# Fitting a minibinder to a thioesterase-like protein

How do you cover a greasy patch surrounded by charge? The site on this thioesterase-like protein is largely helical, with valines and a phenylalanine lying among aspartates, glutamates and arginines. A binder has to bury the nonpolar surface without stranding charged groups away from water or a partner.

Target sequence: MSPSSFEGYSDVVRPEWIDYNGHFNAGYYLVCFDEAIEPWMDFIGLGRTHRRDHKVTTFSAQNNVTYVREVHEGTNLSVSTQLLGFDRKRIHAMQVMWNVDERFVSATCEVMSLHVSEESRRVSEMHDEPYDRLGVVWEEHRMIDIPPQVGQVMSVPGWMDDKNEEEGLK

The starting design is a 67-residue minibinder that faces the site with four strands: SGRIRLSARSSKGDPIFAVVDLEKNTIAALVRNRKTGEARFVKRKMTVDLSELSLEEIVEEVKKAVE

Predicted structure:
Amino acid sequence: MSPSSFEGYSDVVRPEWIDYNGHFNAGYYLVCFDEAIEPWMDFIGLGRTHRRDHKVTTFSAQNNVTYVREVHEGTNLSVSTQLLGFDRKRIHAMQVMWNVDERFVSATCEVMSLHVSEESRRVSEMHDEPYDRLGVVWEEHRMIDIPPQVGQVMSVPGWMDDKNEEEGLK
Amino acid sequence: SGRIRLSARSSKGDPIFAVVDLEKNTIAALVRNRKTGEARFVKRKMTVDLSELSLEEIVEEVKKAVE
Repeated sequence: MSPSSFEGYSDVVRPEWIDYNGHFNAGYYLVCFDEAIEPWMDFIGLGRTHRRDHKVTTFSAQNNVTYVREVHEGTNLSVSTQLLGFDRKRIHAMQVMWNVDERFVSATCEVMSLHVSEESRRVSEMHDEPYDRLGVVWEEHRMIDIPPQVGQVMSVPGWMDDKNEEEGLK
Repeated sequence: SGRIRLSARSSKGDPIFAVVDLEKNTIAALVRNRKTGEARFVKRKMTVDLSELSLEEIVEEVKKAVE
């Protein structure tokens, strides 16, 4: 058995997710990615019971969504989650939405999650249990190829090159 | 830092992904069932002093801890 990312979310593309133009609405992609966070958090020991008992929460500080290939109403979807990095305050992951029926990637969401104390309302350090789970999950996930969408910076190719060239010639 | 990161296989061939903490004398592991793909987490406080073991001996303790 090869190393594999976390699998804990599935759904079916619903009629209400399709916009006026007949396309899967971009906002509903993010809703699906967000719903996939809860089983992922539960898996790594940051589930609802842990959050309630320790008065902590998590929230997504940044999402970078890339739309790769369209899906249609009635398509069976899944979202996998690959750990990219972590410390006691942050969890960096790549979510991949799959068309399960045709076996292709529909979209990705690179996410930075923050661990937050509900009492202070500030970023806080994880307890040992979720932190240790992330450690062993990382030992599996670091062996998985990194999707090409990870770390993408939006730019127009070459847009800043003329400015940098002019400054460097001086 | 006193942490050793390793992978191994159980006697049944299940993949093991482990972090050994020499300061706390603990083994934490994720074990993946090779037939079903299901993952389970294991954490053990060891009575043997892991810091006195060779790497090969630590791997054997990891395999024992998940059995």

Every effect on binding described here comes from a calculation on a modelled structure, and none from an experiment. Each mutant is built on and compared with the baseline, meaning the best design so far.

## The strands over the target's valines

The first mutant combines Arg3Lys, Arg5Val and Leu30Met, and is predicted to impair binding severely. On binder strand 1, Val5 still touches target Glu139 but cannot form the arginine's salt bridge. Lys3 avoids the like charge of target Arg88 but finds no steady partner. On strand 3, Met30 keeps the packing on target Val136 and Val137 and adds Glu140. The lost salt bridge may outweigh those gains.

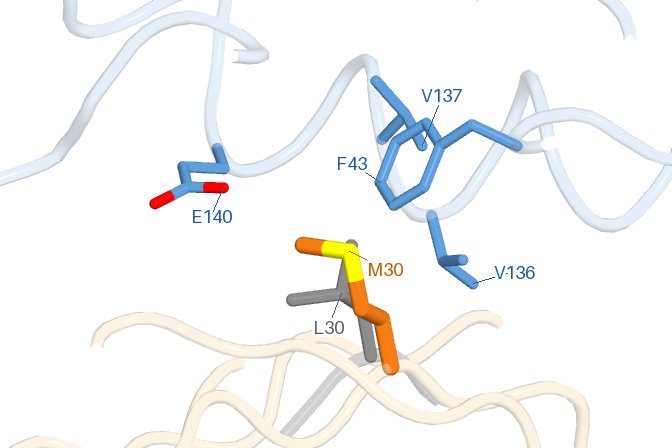
Leu30Met near target Phe43, Val136, Val137 and Glu140, with the old side chain gray, the new one orange and target residues blue. The close-ups each come from a single predicted structure, whose polar contacts are dashed; a bond that most other predictions lack is treated as absent in the text.

Ala28Leu with Phe41Trp is expected to enhance affinity greatly. On strand 3, Ala28 only grazes target Val136, whereas leucine reaches Asp132, Arg133 and Val136. On strand 4, Trp41 retains the phenylalanine's packing against target Phe43, Arg133, Val136 and Val137, and adds a hydrogen bond to the Phe43 backbone. Fuller packing and the indole's NH donor plausibly both help, though their shares cannot be separated.

Both replacements enter the baseline, and neighbouring contacts shift. Binder Arg3 now pairs with target Asp128 and Asp132, binder Phe17 gains Val136, and binder Val19 gains Asp132. Binder Leu30 leaves the valines and rests on target Phe43.

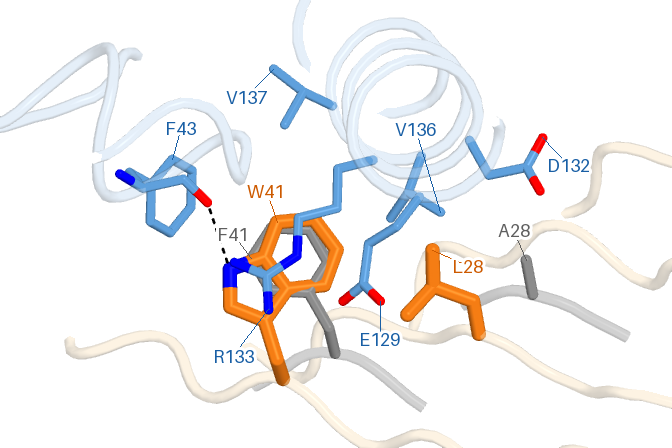
Phe41Trp and Ala28Leu with target Phe43, Asp132, Arg133, Val136 and Val137.

The mutant carrying Arg5Met and Leu28Phe is expected to be a much weaker binder. Met5 keeps target Glu139 but loses Gly135. Phe28, although larger than leucine, touches only target Asp132, giving up Arg133 and Val136. Binder Val19 also loses Asp132, and binder Lys43 loses its salt bridge to target Glu129. Perhaps the rigid ring fits this space poorly and displaces its neighbours.

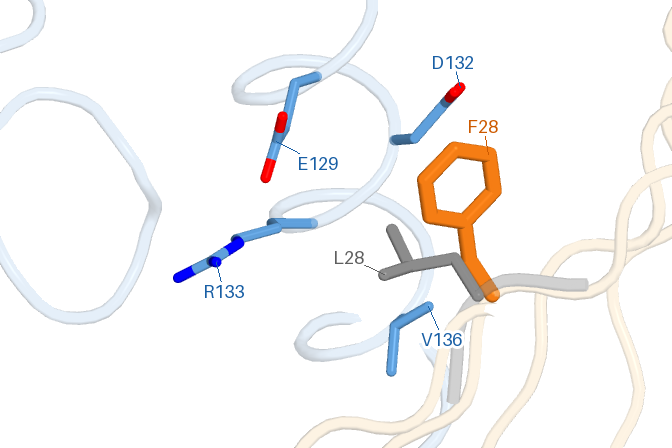
Leu28Phe beside target Glu129, Asp132, Arg133 and Val136.

## The charged rim and the aromatic contacts

With Arg3Met, Phe17His and Lys43Gln, predicted binding is sharply reduced. The mutant has no reliable placement on the target, so only the old contacts offer clues. Binder Arg3 and Lys43 supply salt bridges to the target's Asp128, Asp132 and Glu129, while Phe17 on strand 2 lies against target Val136, Glu139 and Glu140. Removing both charges and making the ring smaller and more polar probably weakens several areas together.

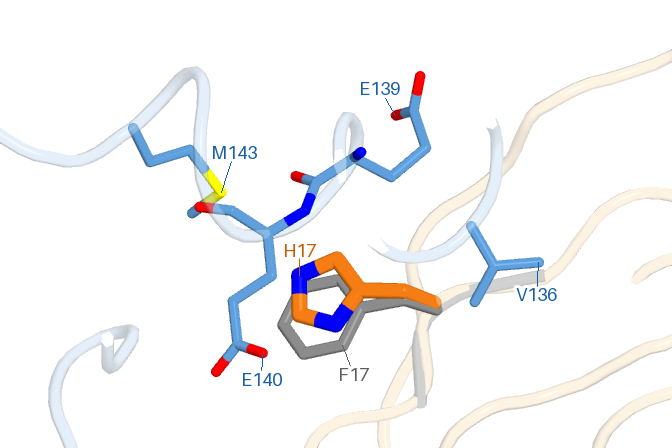
Phe17His, overlaid on the baseline pose, with target Val136, Glu139, Glu140 and Met143.

Pairing Trp41Tyr with Lys43His is predicted to impair binding. Tyrosine preserves the hydrogen bond to the target's Phe43 backbone and the packing on Phe43 and Arg133, but loses Val136 and Val137. Binder His43, shorter than lysine and usually neutral, gives up the salt bridge to target Glu129. Binder Leu30 regains Val136, apparently without making up the difference.

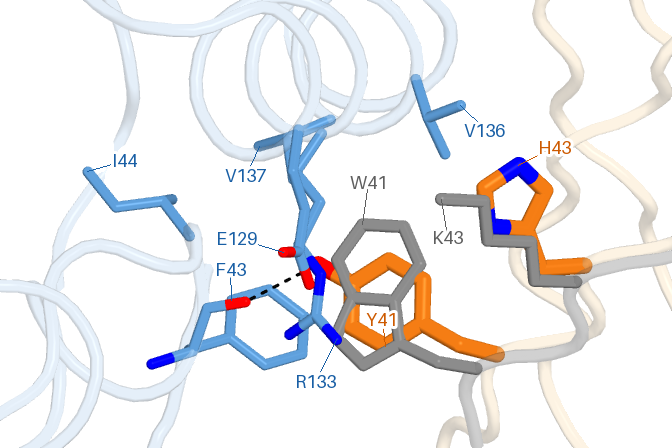
Trp41Tyr and Lys43His with target Phe43, Glu129, Arg133, Val136 and Val137.

Arg3Asn, Arg5Leu and Arg32Leu together are expected to reduce affinity greatly. The bound arrangement becomes uncertain. In the baseline, Arg3 pairs with the target's aspartates, Arg5 lies on target Gly135 and Glu139, and Arg32 on strand 3 pairs with target Glu140. Stripping so much positive charge from a face that meets an acidic helix is a likely cause.

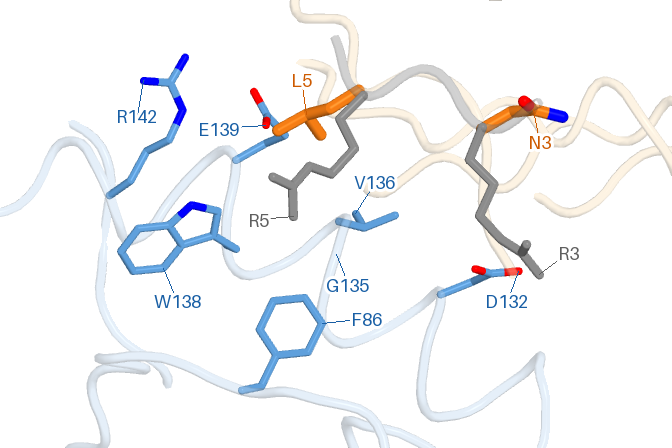
Arg3Asn and Arg5Leu, superimposed on the baseline pose, near target Phe86, Asp132, Gly135 and Glu139.

Next come Arg3His, Arg34Phe and Trp41Tyr, and predicted binding is again much reduced. No dependable complex emerges. Binder Arg34 is a loop residue that only brushes target Met1, so it has little contact to lose. The more obvious suspects are the loss of Arg3's salt bridges and the smaller ring at position 41.

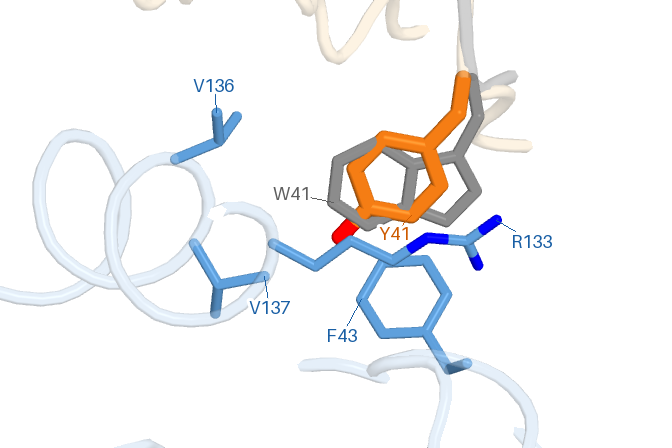
Trp41Tyr against target Phe43, Arg133, Val136 and Val137.

## The edges of the binding face

Ala18Asn plus Gly37Tyr is predicted to impair binding heavily. Ala18 on strand 2 has only glancing contact with target Val136 and Glu139, as does Gly37 on strand 4 with target Met1. The mutant cannot be placed with confidence, and these faint contacts do not explain the result. Larger side chains might disturb the binder's own fold.

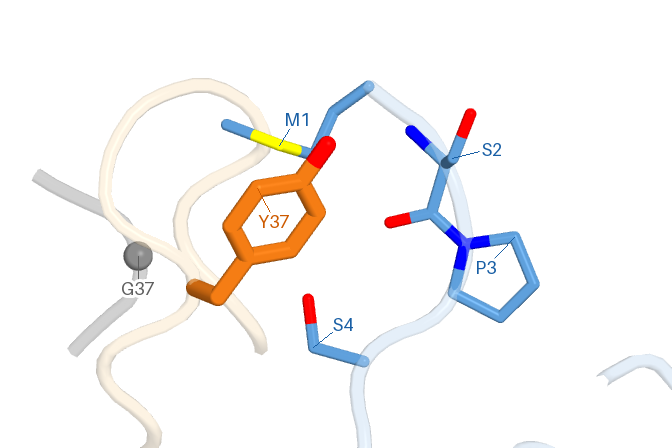
Gly37Tyr, laid over the baseline pose, beside target Met1, Ser2, Pro3 and Ser4.

A mutant with Arg3Lys, Leu30Phe and Arg32Lys is expected to be a far weaker binder. Some contacts are actually added: Phe30 reaches target Val136 as well as Phe43, and Lys32 keeps the Glu140 salt bridge while packing on that residue and hydrogen bonding to target Ser4. However, Lys3 holds target Asp132 without Asp128 and remains near Arg88, and binder Val19 loses Asp132. Arginine's broad guanidinium group may span the aspartates better than lysine's amine.

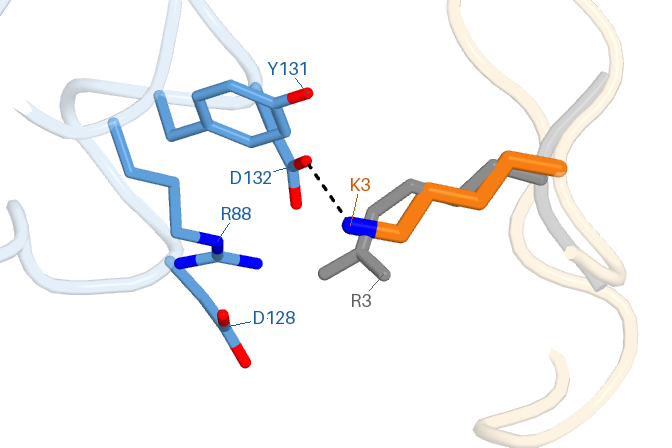
Arg3Lys among target Arg88, Asp128, Tyr131 and Asp132.

Combining Asp21Glu, Leu30Gln and Arg34Met is expected to reduce affinity steeply, and leaves the binding geometry unresolved. On strand 2, Asp21 sits near the like charge of target Asp132, and glutamate keeps that charge. Gln30 puts a polar amide where leucine meets target Phe43, which could be costly. Met34 replaces a residue that hardly reaches the target.

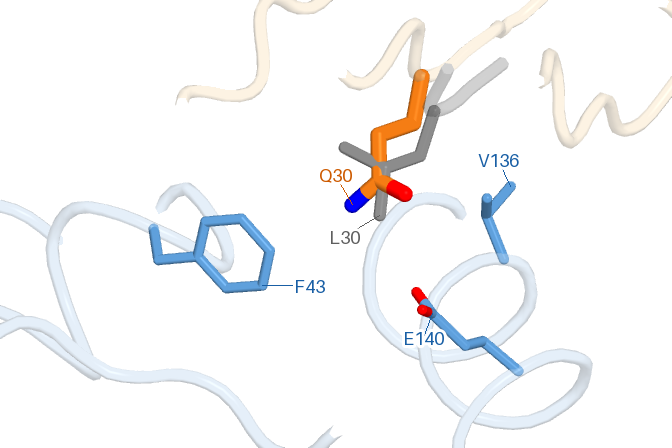
Leu30Gln with target Phe43, Val136 and Glu140.

Predicted binding is greatly reduced by Ala18His, Lys24Arg and Lys43Phe. His18 only skims target Val136, and Arg24, in a binder loop, preserves the salt bridge to target Asp128. The phenylalanine at binder position 43 loses the bridge to Glu129 and makes no lasting contact. Binder Phe17 and Val19 also lose target Val136 and Asp132, respectively, so lost charge pairing and looser packing may both contribute.

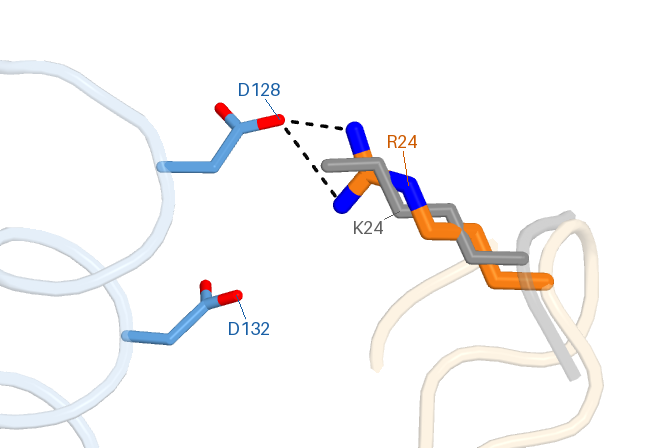
Lys24Arg beside target Asp128 and Asp132.

## The central patch and the target's N-terminus

Phe17Asn with Leu28Ala is predicted to impair binding severely, and the model gives no trustworthy placement. In the baseline, these side chains between them cover target Asp132, Arg133, Val136, Glu139 and Glu140. Even charged residues offer methylene groups to pack against, and a small amide and a methyl group probably cover too little of that surface.

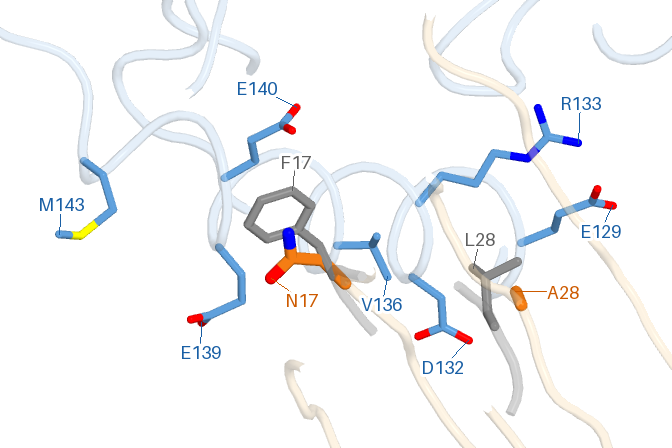
Phe17Asn and Leu28Ala with target Asp132, Arg133, Val136, Glu139 and Glu140.

The Arg34Lys, Trp41Phe and Glu67Gln mutant is expected to be a weaker binder. Position 34 still only grazes target Met1, and position 67, at the binder's C-terminus, has no steady target contact before or after. Phe41 keeps target Phe43, Arg133 and Val136 but loses Val137 and the backbone hydrogen bond. This points to the tryptophan's value without isolating it.

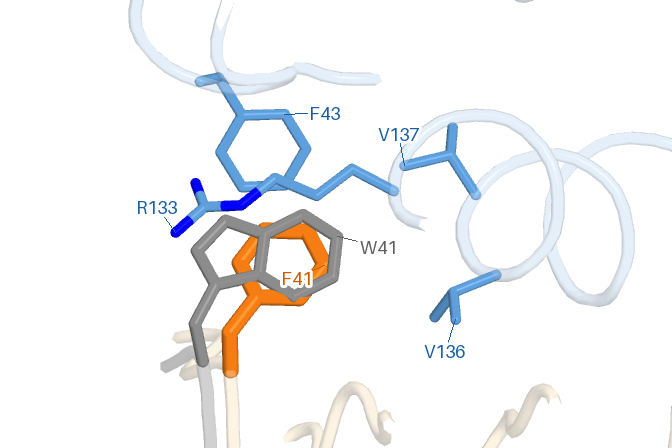
Trp41Phe facing target Phe43, Arg133, Val136 and Val137.

Ile4Val, Arg9Ile and Pro15Ala together are predicted to improve binding. On strand 1, Ile9 packs against target Met1, which arginine scarcely reaches, and a nonpolar side chain is a reasonable match for methionine. Val4, like the isoleucine before it, makes no steady target contact, and position 15 on strand 2 stays at the fringe of Met1. Binder Arg32 also gains packing on target Glu140. Ile9 offers the most visible explanation, but the other replacements could act through the shape of the sheet. All three join the baseline.

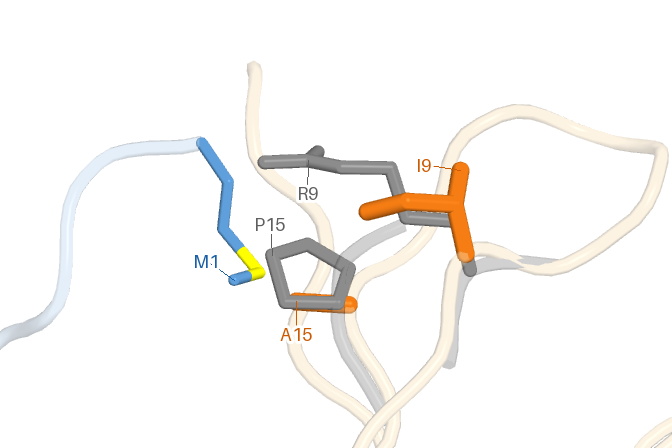
Arg9Ile and Pro15Ala near target Met1.

Against this baseline, Phe17Tyr, Leu28Gly and Arg32Leu are expected to reduce affinity drastically. The complex is too uncertain to read new contacts. Glycine removes the side chain covering target Asp132, Arg133 and Val136, and tends to destabilize strands. Leu32 cannot form a salt bridge with target Glu140. Either loss could mask the effect of adding a hydroxyl to the ring that meets target Met1, Glu139 and Glu140.

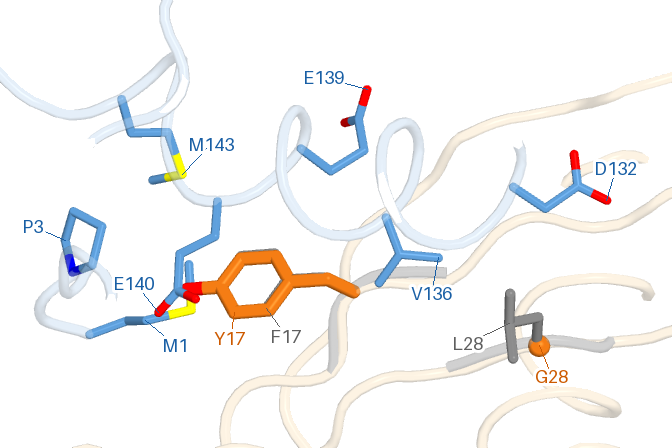
Phe17Tyr and Leu28Gly, overlaid on the baseline pose, with target Met1, Asp132, Val136, Glu139 and Glu140.

With Leu6Asn, Val19Tyr and Trp41Phe, predicted binding is strongly reduced. Asn6 on strand 1 loses a faint contact with target Glu139. Tyr19 on strand 2 keeps target Gly135 and Val136 but trades Asp132 for Glu139. Phe41 retains the tryptophan's packing partners, this time including Val137, but lacks its hydrogen bond. Binder Arg3 leaves target Arg88 and loses its salt bridges to Asp128 and Asp132, suggesting that the replacements also disturb the neighbouring rim.

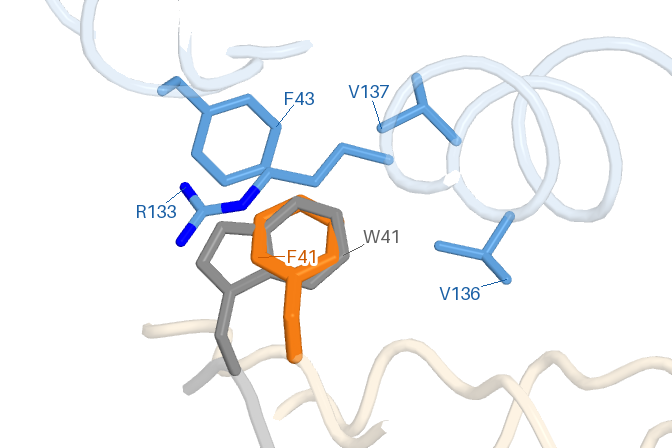
Trp41Phe with target Phe43, Arg133, Val136 and Val137.

## The interface as a whole

The best design carries Ile4Val, Arg9Ile, Pro15Ala, Ala28Leu and Phe41Trp. It is expected to be a much stronger binder than the starting design, and its interface is modelled with confidence.

Its sequence: SGRVRLSAISSKGDAIFAVVDLEKNTILALVRNRKTGEARWVKRKMTVDLSELSLEEIVEEVKKAVE

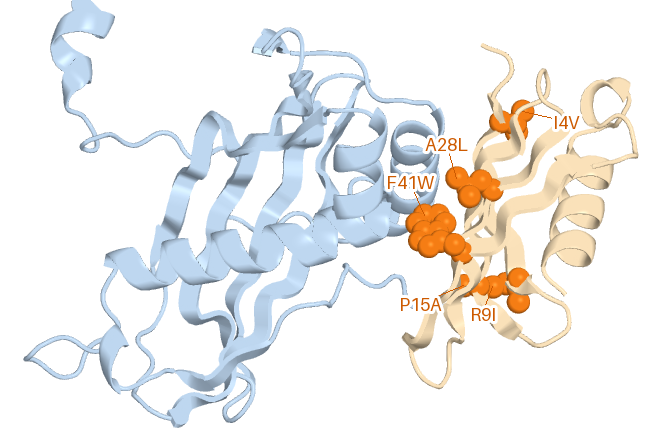
The final complex, with the target pale blue, the binder pale orange and side chains that differ from the start as orange spheres.

Since every mutant carries several replacements, preferences at single positions remain inferences. At the centre, the predictions favor tryptophan at binder position 41, the only residue tried there that both covers the target's valines and hydrogen bonds to its Phe43 backbone. They also favor leucine at 28, supported by Phe17, Val19 and Leu30. A nonpolar residue at 9 may usefully extend this face to target Met1.

Around that centre, the predictions favor positive binder side chains facing the target's acids: Arg3 for Asp128 and Asp132, Lys24 for Asp128, Lys43 for Glu129, Arg32 for Glu140, and Arg5 alongside Glu139. They argue against neutralizing this rim, shrinking positions 17, 28 or 41, putting a polar side chain at 30, or adding aromatic bulk at 19 or 28.